# A helical minibinder against a cyanobacterial DUF1795 protein

The binder covered a surface of the DUF1795 domain-containing protein from Cyanobacteriota where a helical stretch lay beside strands and their loops. Aromatic and aliphatic side chains there offered a hydrophobic patch, accompanied by charged and polar groups. All structures and binding outcomes described here were computed, and none was measured.

Target sequence: MNAPSNWNTYRNPRYSFEFPYPSNWQALPMPENLDGQVFRDPQNPTLEIRGWAKLLETAVSPTTGVNSSSLETQSPTSKGDEIALSQQQNFTTNQGFRGKMQVEIGTQISSMKLTLSQGQVVYNWQGQSQSENFADYYRFFYEIASQYRIPTPEDN

Starting binder, 84 residues: NRRERKIRRLKIILEGIDIMLYLAIKELAKVKKSKGEGMSEEEREELKEELTEQIYALFEFLPEVMRELKEEEEKLKEEERRRR

This is the structural model for those sequences.
């Protein structure tokens, strides 16, 4: 995986989180009007990074499946995969904020996801690629996740 | 000196972690795509679980090694600066 020398920084206008992305990647809107941004490699459209944030109340969704609550109510099939899901790991960004990191190796798509909470805001970042190529990208994803920034208390 | 040797050792360890992650991730992706290629479904599931655990264990070690390497490199820079 080549680390390009030309980087931009995305800064979210509402929640002020930031992360770097390669300057030649295409910016795309988040699905479901989530507040954030997707960046995709135009030469490899399966290679994406994205960041978004929302209020904790929205993350705890009363009945919808936005926070995967419907998966919990409907997923006895997670018996073997429940062991894998319990392997979320403590992660600390370069800024010093503690969160959780989860790597998922899927049949077609694999991903690395970072989740941080501060106050009433839940911040998310995710890198994903084809599973057969994820071995080439996990360090790239890890290094971007490490550079993820959230606002300091003074910024709030 | 001792710090330089420690830095070289940490870099070797990091490279080893990277190689093991690369191989385990590729093998897991391959096993998840294969269907009964000379392996029982029970053996296949056991292998998927073992590879998954190996991958997560390596990701647990990775940040520790990277942090320690960064710290030792910073200390080396400070030592060189103080000799001026």
């Amino acid at each position: 995986m080549n680390a390009p020398s030309n980087w931009n920084t995305y800064r979210n206008p509402r929640y002020s989180f930031e992360f770097p992305y390669p300057s030649n990647w295409q910016a795309l809107p988040m699905p479901e009007n989530l507040d954030g941004q997707v960046f995709r490699d135009p030469q490899n459209p399966t290679l994406e990074i994205r960041g978004w944030a929302k209020l904790l109340e929205t993350a705890v969704s009363p009945t919808t499946g936005v926070n995967s609550s419907s998966l919990e109510t409907q997923s006895p099939t997670s018996k073997g995969d429940e062991i894998a899901l319990s392997q979320q790991q403590n992660f600390t960004t370069n800024q010093g904020f503690r969160g959780k990191m989860q790597v998922e190796i899927g049949t077609q798509i694999s991903s690395m996801k970072l989740t941080l909470s501060q106050g009433q805001v839940v911040y998310n970042w995710q890198g994903q690629s084809q599973s057969e190529n994820f071995a080439d990208y996990y360090r790239f994803f890890y290094e971007i996740a490490s550079q993820y920034r959230i606002p300091t208390p003074e910024d709030n | 000196n001792r710090r330089e040797r420690k830095i070289r050792r940490l870099k070797i360890i990091l490279e080893g972690i990277d190689i093991m992650l690369y191989l385990a991730i590729k093998e897991l992706a391959k096993v998840k795509k294969s269907k009964g290629e000379g392996m029982s479904e029970e053996e296949r599931e056991e292998l998927k679980e073992e590879l998954t655990e190996q991958i997560y264990a390596l990701f647990e070690f990775l940040p520790e090694v990277m942090r320690e390497l960064k710290e030792e490199e910073e200390k080396l820079k400070e030592e060189e600066r103080r000799r001026r």

On the binder's first helix, Leu21, Ile25 and Leu28 together covered target Ile105, Phe134, Ala135 and Tyr138, while Asp18 and Lys33 formed salt bridges with target Arg139 and Glu132, respectively. On its second helix, Tyr56 and Phe59 met the strands around target Val103, and Leu62 and Met66 rested against target Tyr142. Each design was made from the best sequence so far, called the baseline, and compared with it.

## p.Tyr22Phe, p.Ile55Phe and p.Met66Phe

Judged against the starting baseline, p.Tyr22Phe, p.Ile55Phe and p.Met66Phe together conferred greatly diminished predicted binding. Phe22 stayed on target Ala135, Phe55 reached target Leu85, Gln87 and Val103, and Phe66 added target Glu143. However, the binder shifted, and its Leu28, Ala29 and Lys32 lost contacts with target Ile105 and Ser131. Extra bulk on the second helix may have displaced the first.

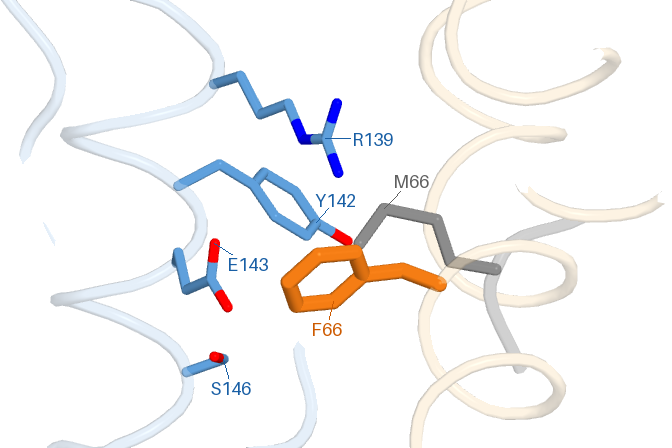
The p.Met66Phe site, with the old side chain in gray, the new one in orange, and target Arg139, Tyr142, Glu143 and Ser146 in blue. Throughout, dashed lines are the polar contacts of just the one model drawn; the discussion ignores those that don't recur across predictions.

## p.Lys70His

The p.Lys70His design came out behind the baseline in the prediction. Neither side chain made a lasting contact with the target. Binder Tyr56 lost its hold on target Val103 and met target Leu85, but nothing at position 70 explained that change.

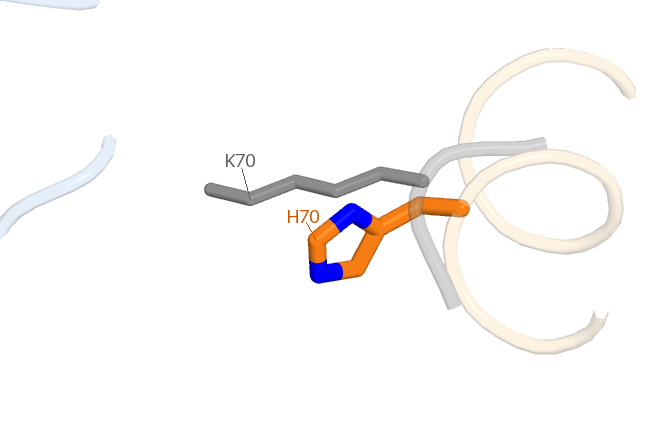
The p.Lys70His site, with no target residue near enough to be drawn.

## p.Tyr56Phe

Compared with the baseline, the binder carrying p.Tyr56Phe showed a loss of predicted affinity. Tyrosine had hydrogen-bonded to target Gln89 and the backbone of target Val103, whereas phenylalanine kept only the packing against target Gln87. The binder also shifted, suggesting that the hydroxyl had helped to position it.

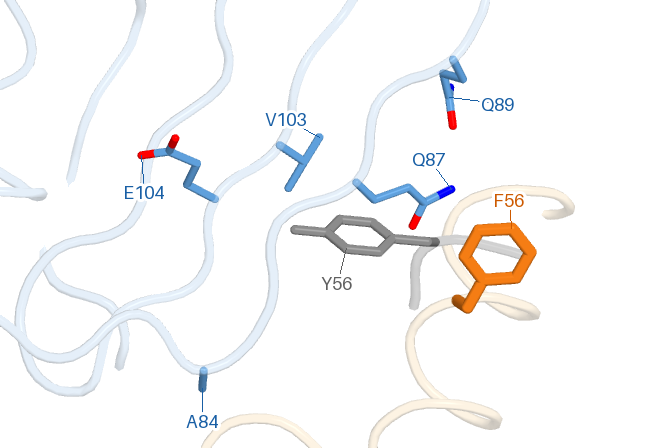
The p.Tyr56Phe mutation beside target Gln87, Gln89 and Val103.

## p.Leu28Tyr

Relative to the baseline, p.Leu28Tyr made the modelled interaction much weaker. Leucine had rested on target Ile105, but tyrosine only grazed target Glu82 and Ile83. The binder moved, breaking the salt bridge from its Lys33 to target Glu132. The ring was probably too large for leucine's place.

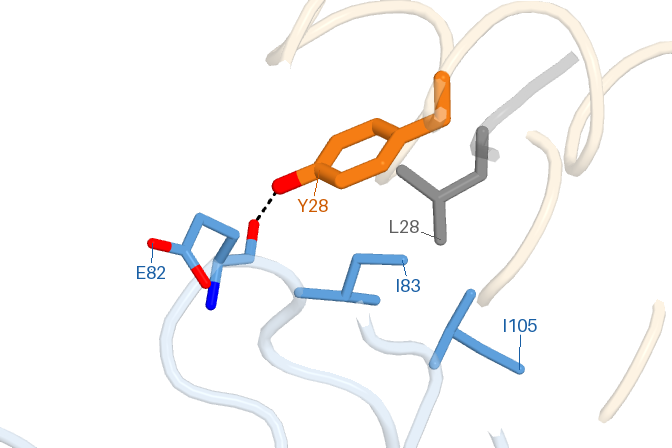
The p.Leu28Tyr mutation with target Glu82, Ile83 and Ile105.

## p.Tyr22Glu, p.Lys26Tyr and p.Ala29Ser

Together, p.Tyr22Glu, p.Lys26Tyr and p.Ala29Ser conferred much poorer predicted binding than the baseline had. The original residues had lined target Ser131, Glu132 and Ala135 from successive turns of the first helix. The mutant could not be placed reliably on the target, so no single mutation could be blamed.

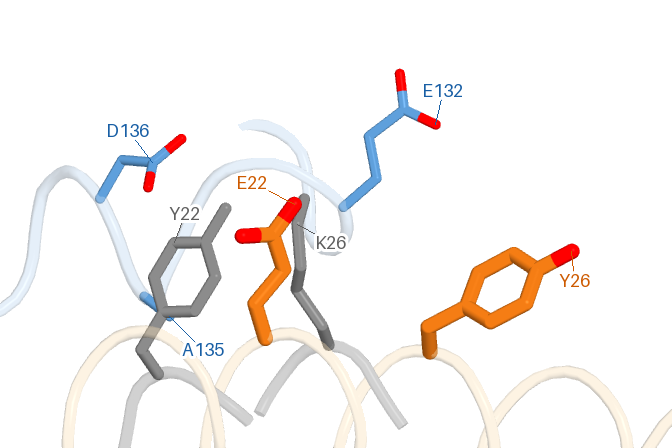
The p.Tyr22Glu and p.Lys26Tyr mutations with target Glu132, Ala135 and Asp136.

## p.Leu14Ile

The p.Leu14Ile design was predicted to come out about level with the baseline. Both isomers only brushed target Arg139, so branching apparently mattered little at this edge of the interface. Leucine was retained.

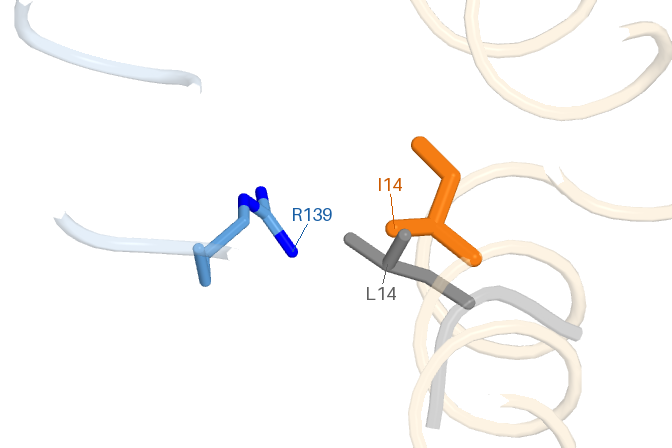
The p.Leu14Ile mutation next to target Arg139.

## p.Ala29Val

In comparison to the baseline, the binder carrying p.Ala29Val showed a gain in predicted affinity. Valine lay against target Ser131, as alanine had, and binder Glu60 gained a contact with target Gln89. Two extra methyl groups plausibly gave the first helix a closer fit. This design became the baseline.

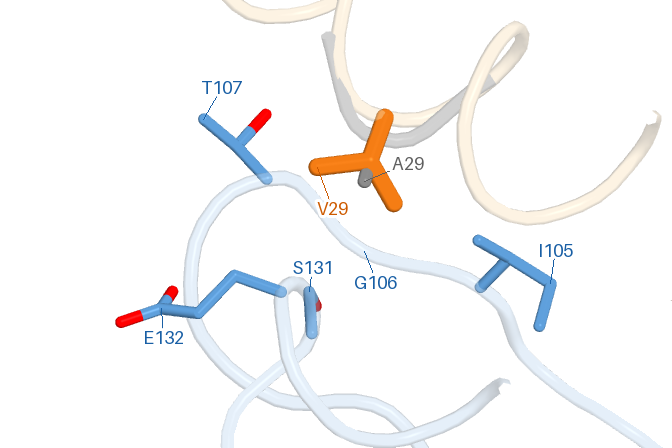
The p.Ala29Val mutation among target Ile105, Thr107, Ser131 and Glu132.

## p.Tyr56Gln, p.Phe59Leu and p.Leu62His

Relative to the new baseline, p.Tyr56Gln, p.Phe59Leu and p.Leu62His made the computed interaction weaker. Gln56 lacked tyrosine's hydrogen bonds, and Leu59 exchanged target Met112 for target Gln89. His62 added a hydrogen bond to target Tyr142, which apparently could not offset the removal of two large rings from the second helix.

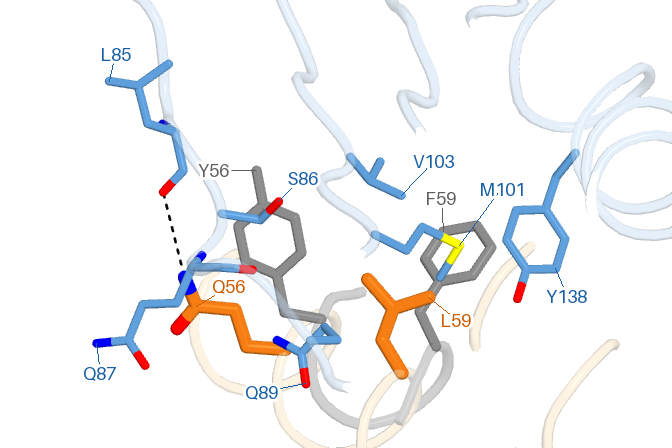
The p.Tyr56Gln and p.Phe59Leu mutations with target Gln87, Gln89, Val103 and Tyr138.

## p.Glu60Gln

Judged against the baseline, p.Glu60Gln conferred essentially no change in predicted binding and was not kept. Glutamine touched target Gln89 more lightly than glutamate had, and a backbone hydrogen bond to that residue passed from binder Tyr56 to Phe59. The negative charge seemed dispensable.

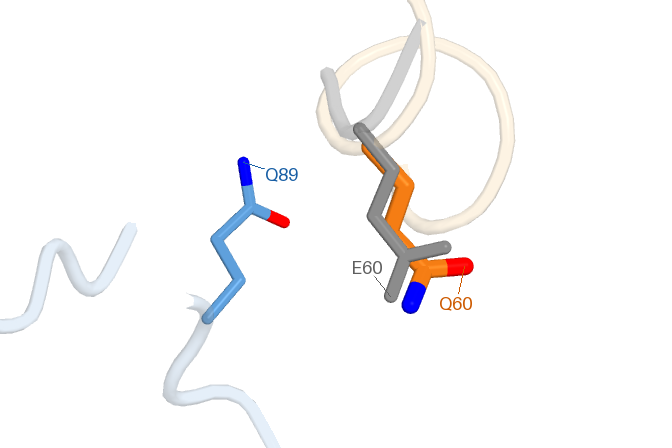
The p.Glu60Gln mutation beside target Gln89.

## p.Ile25Met

The p.Ile25Met design fell behind the baseline in the prediction. Both side chains met target Phe134, Ala135 and Tyr138, so the contacts did not explain the loss. Flexible methionine may have cost more to hold in place than branched isoleucine.

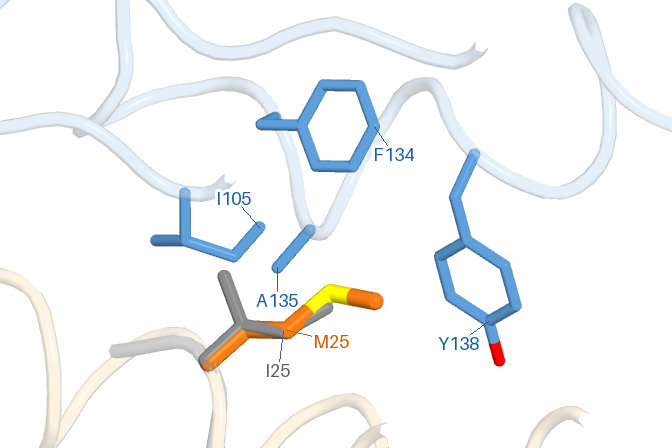
The p.Ile25Met mutation among target Ile105, Phe134, Ala135 and Tyr138.

## p.Lys33Arg

The binder carrying p.Lys33Arg showed about the same predicted affinity as the baseline, which stayed in place. Arginine preserved the salt bridge to target Glu132 and replaced packing against target Thr107 with a hydrogen bond to its backbone. Either positive side chain appeared to serve.

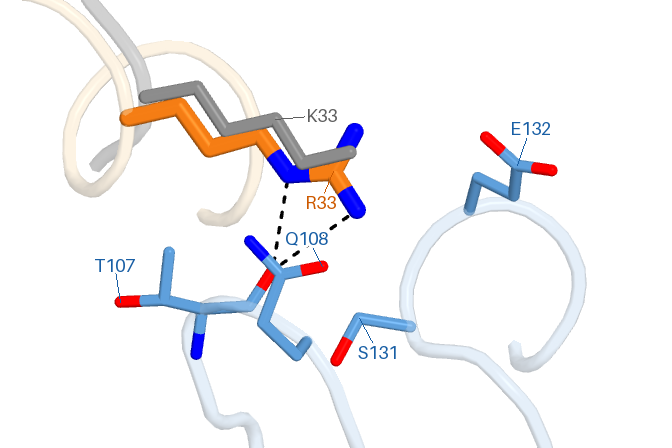
The p.Lys33Arg mutation with target Thr107, Gln108, Ser131 and Glu132.

## p.Leu21Val

Relative to the baseline, p.Leu21Val made the predicted interaction much weaker. Valine still touched target Tyr138, while binder Glu60 lost contact with target Gln89. A shorter side chain may have covered the ring less well, and valine is less suited to helices, but the contacts alone did not account for so large a loss.

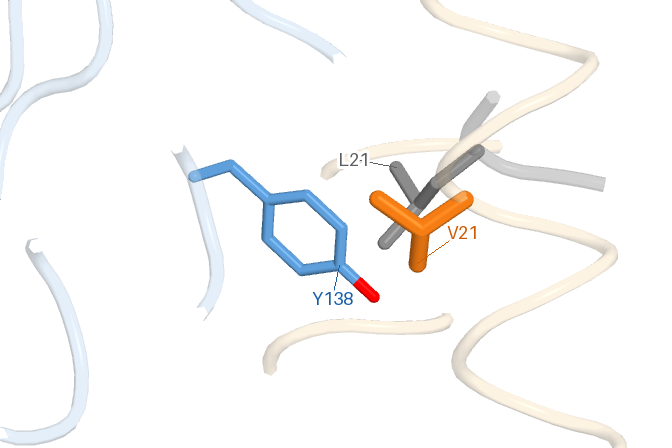
The p.Leu21Val mutation beside target Tyr138.

## p.Tyr22Leu, p.Lys26Glu and p.Val29His

Judged against the baseline, p.Tyr22Leu, p.Lys26Glu and p.Val29His conferred sharply diminished predicted binding. No dependable bound arrangement emerged. Lys26 had hydrogen-bonded to the backbone of target Glu132, and a glutamate near that acidic residue might have been repelled, although its effect was not isolated.

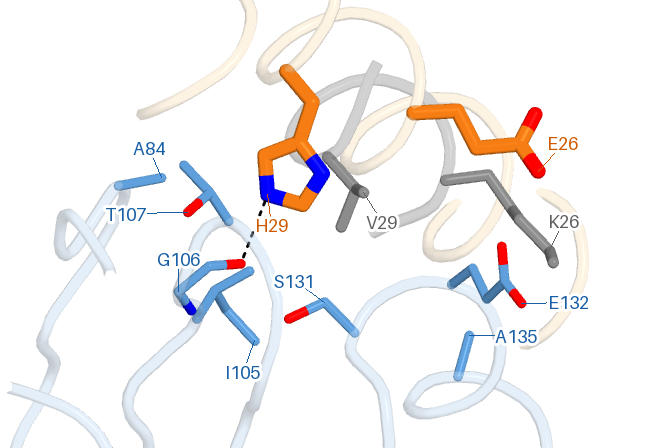
The p.Val29His and p.Lys26Glu mutations with target Ile105, Ser131, Glu132 and Ala135.

## p.Lys32Phe, p.Lys33Ser and p.Phe59Tyr

The design combining p.Lys32Phe, p.Lys33Ser and p.Phe59Tyr was predicted to trail far behind the baseline. Phe32 gave up a hydrogen bond to the backbone of target Ile105 for packing against target Ala84 and Thr107. Ser33 could not form the salt bridge to target Glu132, and Tyr59 lost target Met112. The new packing seemed a poor substitute for these contacts.

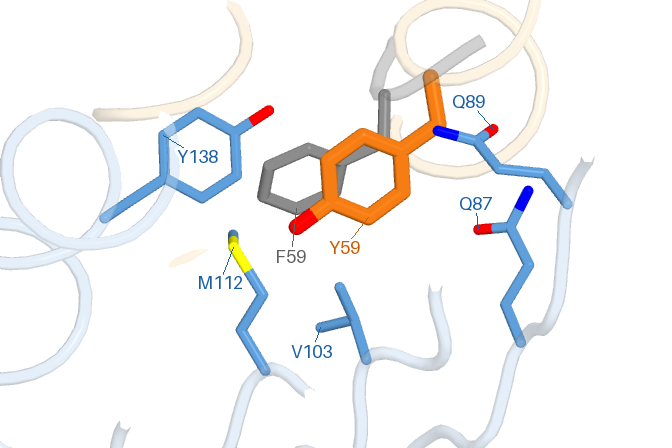
The p.Phe59Tyr mutation with target Gln89, Val103, Met112 and Tyr138.

## p.Leu28Gln, p.Val29Ile and p.Glu60Asp

Compared with the baseline, the binder carrying p.Leu28Gln, p.Val29Ile and p.Glu60Asp showed a large loss of computed affinity. Gln28 and Ile29 kept their respective target partners, Ile105 and Ser131, but Asp60 scarcely reached target Gln89, and binder Lys26 lost target Glu132 and Ala135. A polar amide on a hydrophobic surface, or crowding at position 29, could have contributed.

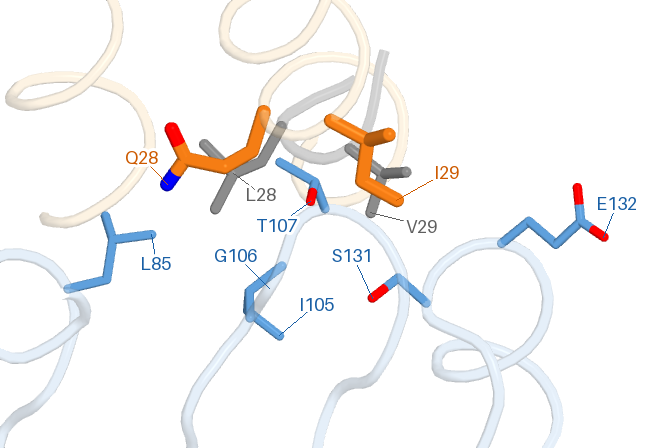
The p.Val29Ile and p.Leu28Gln mutations with target Leu85, Ile105, Ser131 and Glu132.

## p.Phe59Leu

Relative to the baseline, p.Phe59Leu alone made the modelled interaction weaker. Leucine kept target Val103 and Tyr138 but no longer reached target Met112. The binder shifted, and its Asp18 and Leu21 lost their contacts with target Tyr138. The phenyl ring therefore seemed to help seat both helices.

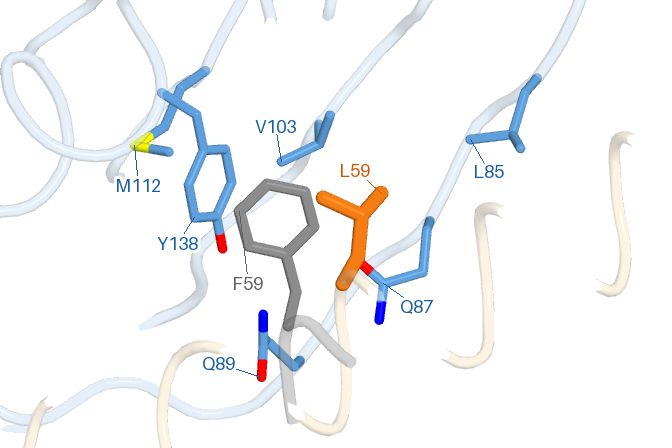
The p.Phe59Leu mutation among target Gln89, Val103, Met112 and Tyr138.

## p.Tyr22Thr, p.Val29Tyr and p.Phe59Tyr

Against the baseline, p.Tyr22Thr, p.Val29Tyr and p.Phe59Tyr conferred greatly reduced predicted binding. Thr22 only skimmed target Ala135, whereas Tyr59 kept phenylalanine's partners and added target Tyr142. Tyr29 spread from target Ser131 onto Glu132, to which binder Lys26 and Lys33 both lost their bonds. The ring at position 29 may have crowded them out.

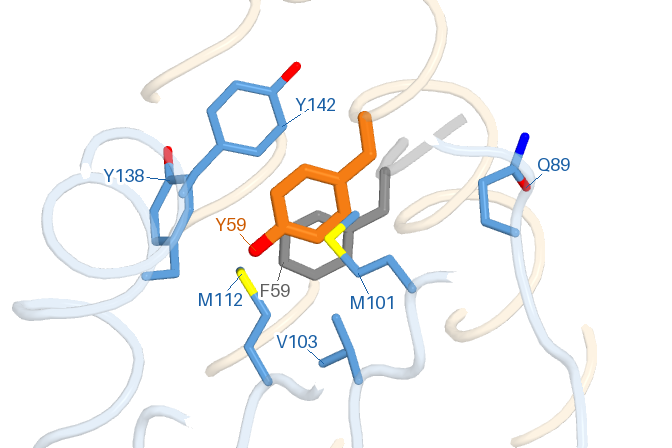
The p.Phe59Tyr mutation with target Val103, Met112, Tyr138 and Tyr142.

## p.Met20Lys

The p.Met20Lys design came out roughly level with the baseline in the prediction and was not carried forward. Neither residue engaged the target steadily from this first-helix position, which probably explained the tolerance. Binder Leu62 lost contact with target Tyr142 at no evident cost.

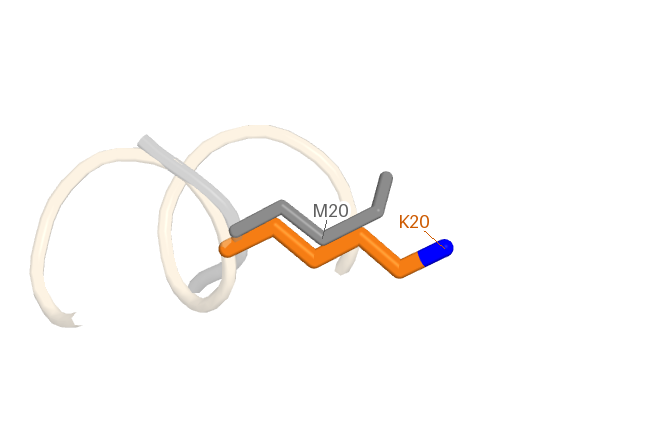
The p.Met20Lys site, with no target residue close enough to appear.

## p.Glu49Ala, p.Pro63His and p.Lys70His

In comparison to the baseline, the binder carrying p.Glu49Ala, p.Pro63His and p.Lys70His showed a large gain in predicted affinity, and all three mutations were kept. Pro63 had hardly reached target Tyr142. His63 nestled against target Phe91, Thr92 and Tyr142, hydrogen-bonding to that tyrosine and to the threonine's backbone. His70 settled against target Asn94, which lysine had only grazed, and binder Arg67 reached target Thr92. Position 49 made no lasting contact before or after.

Histidine combines a flat ring with hydrogen-bonding nitrogens, which suited this partly aromatic, partly polar site, and removing proline may also have regularized the second helix. Still, p.Pro63His was never tried alone, and p.Lys70His had been unfavorable by itself in the starting binder, so the credit belonged to the combination.

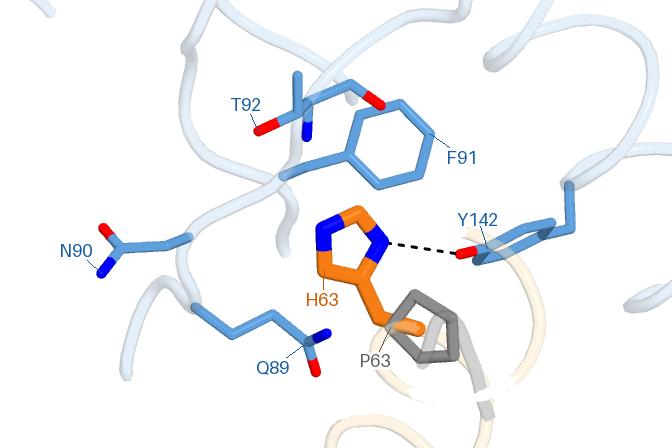
The p.Pro63His mutation among target Gln89, Asn90, Phe91, Thr92 and Tyr142.

## The resulting binder and the target's preferences

The best design overall carried p.Ala29Val, p.Glu49Ala, p.Pro63His and p.Lys70His, and was predicted to bind far better than the starting binder, with a confidently modelled interface.

Final sequence: NRRERKIRRLKIILEGIDIMLYLAIKELVKVKKSKGEGMSEEEREELKAELTEQIYALFEFLHEVMRELHEEEEKLKEEERRRR

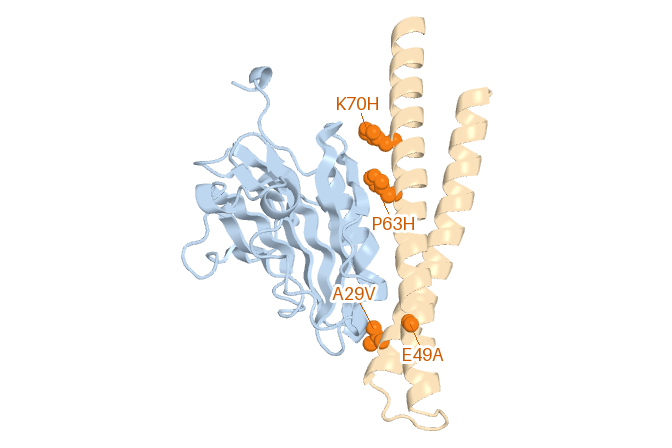
The whole final complex, with the target in pale blue, the binder in pale orange, and side chains that differ from the start as orange spheres.

On the binder's first helix, the predictions favored closely fitting aliphatic side chains: Leu21 on target Tyr138, Ile25 across target Phe134, Ala135 and Tyr138, Leu28 on target Ile105, and a compact Val29 on target Ser131. Polar contacts flanked them, including a positive residue at 33 for target Glu132 and hydrogen bonds from Lys26 and Lys32 to the target's backbone. Binder Asp18 paired with target Arg139 but was never varied.

On the second helix, they favored Tyr56 over phenylalanine, although its hydrogen bonds were absent from the final complex, and Phe59 spanning target Val103, Met112 and Tyr138. They also favored the combination that put His63 between target Thr92 and Tyr142 and His70 on target Asn94. Binder positions 14, 20 and 60 each tolerated a substitution.

The predictions argued against shortening binder Leu21, putting methionine at 25 or tyrosine at 28, and replacing the ring at 59 with leucine. Every design that changed Tyr22, Lys26 or Lys32 fared much worse, though always alongside other mutations. Added bulk was best avoided wherever it came at the expense of the first helix's contacts with target Ile105 and Glu132.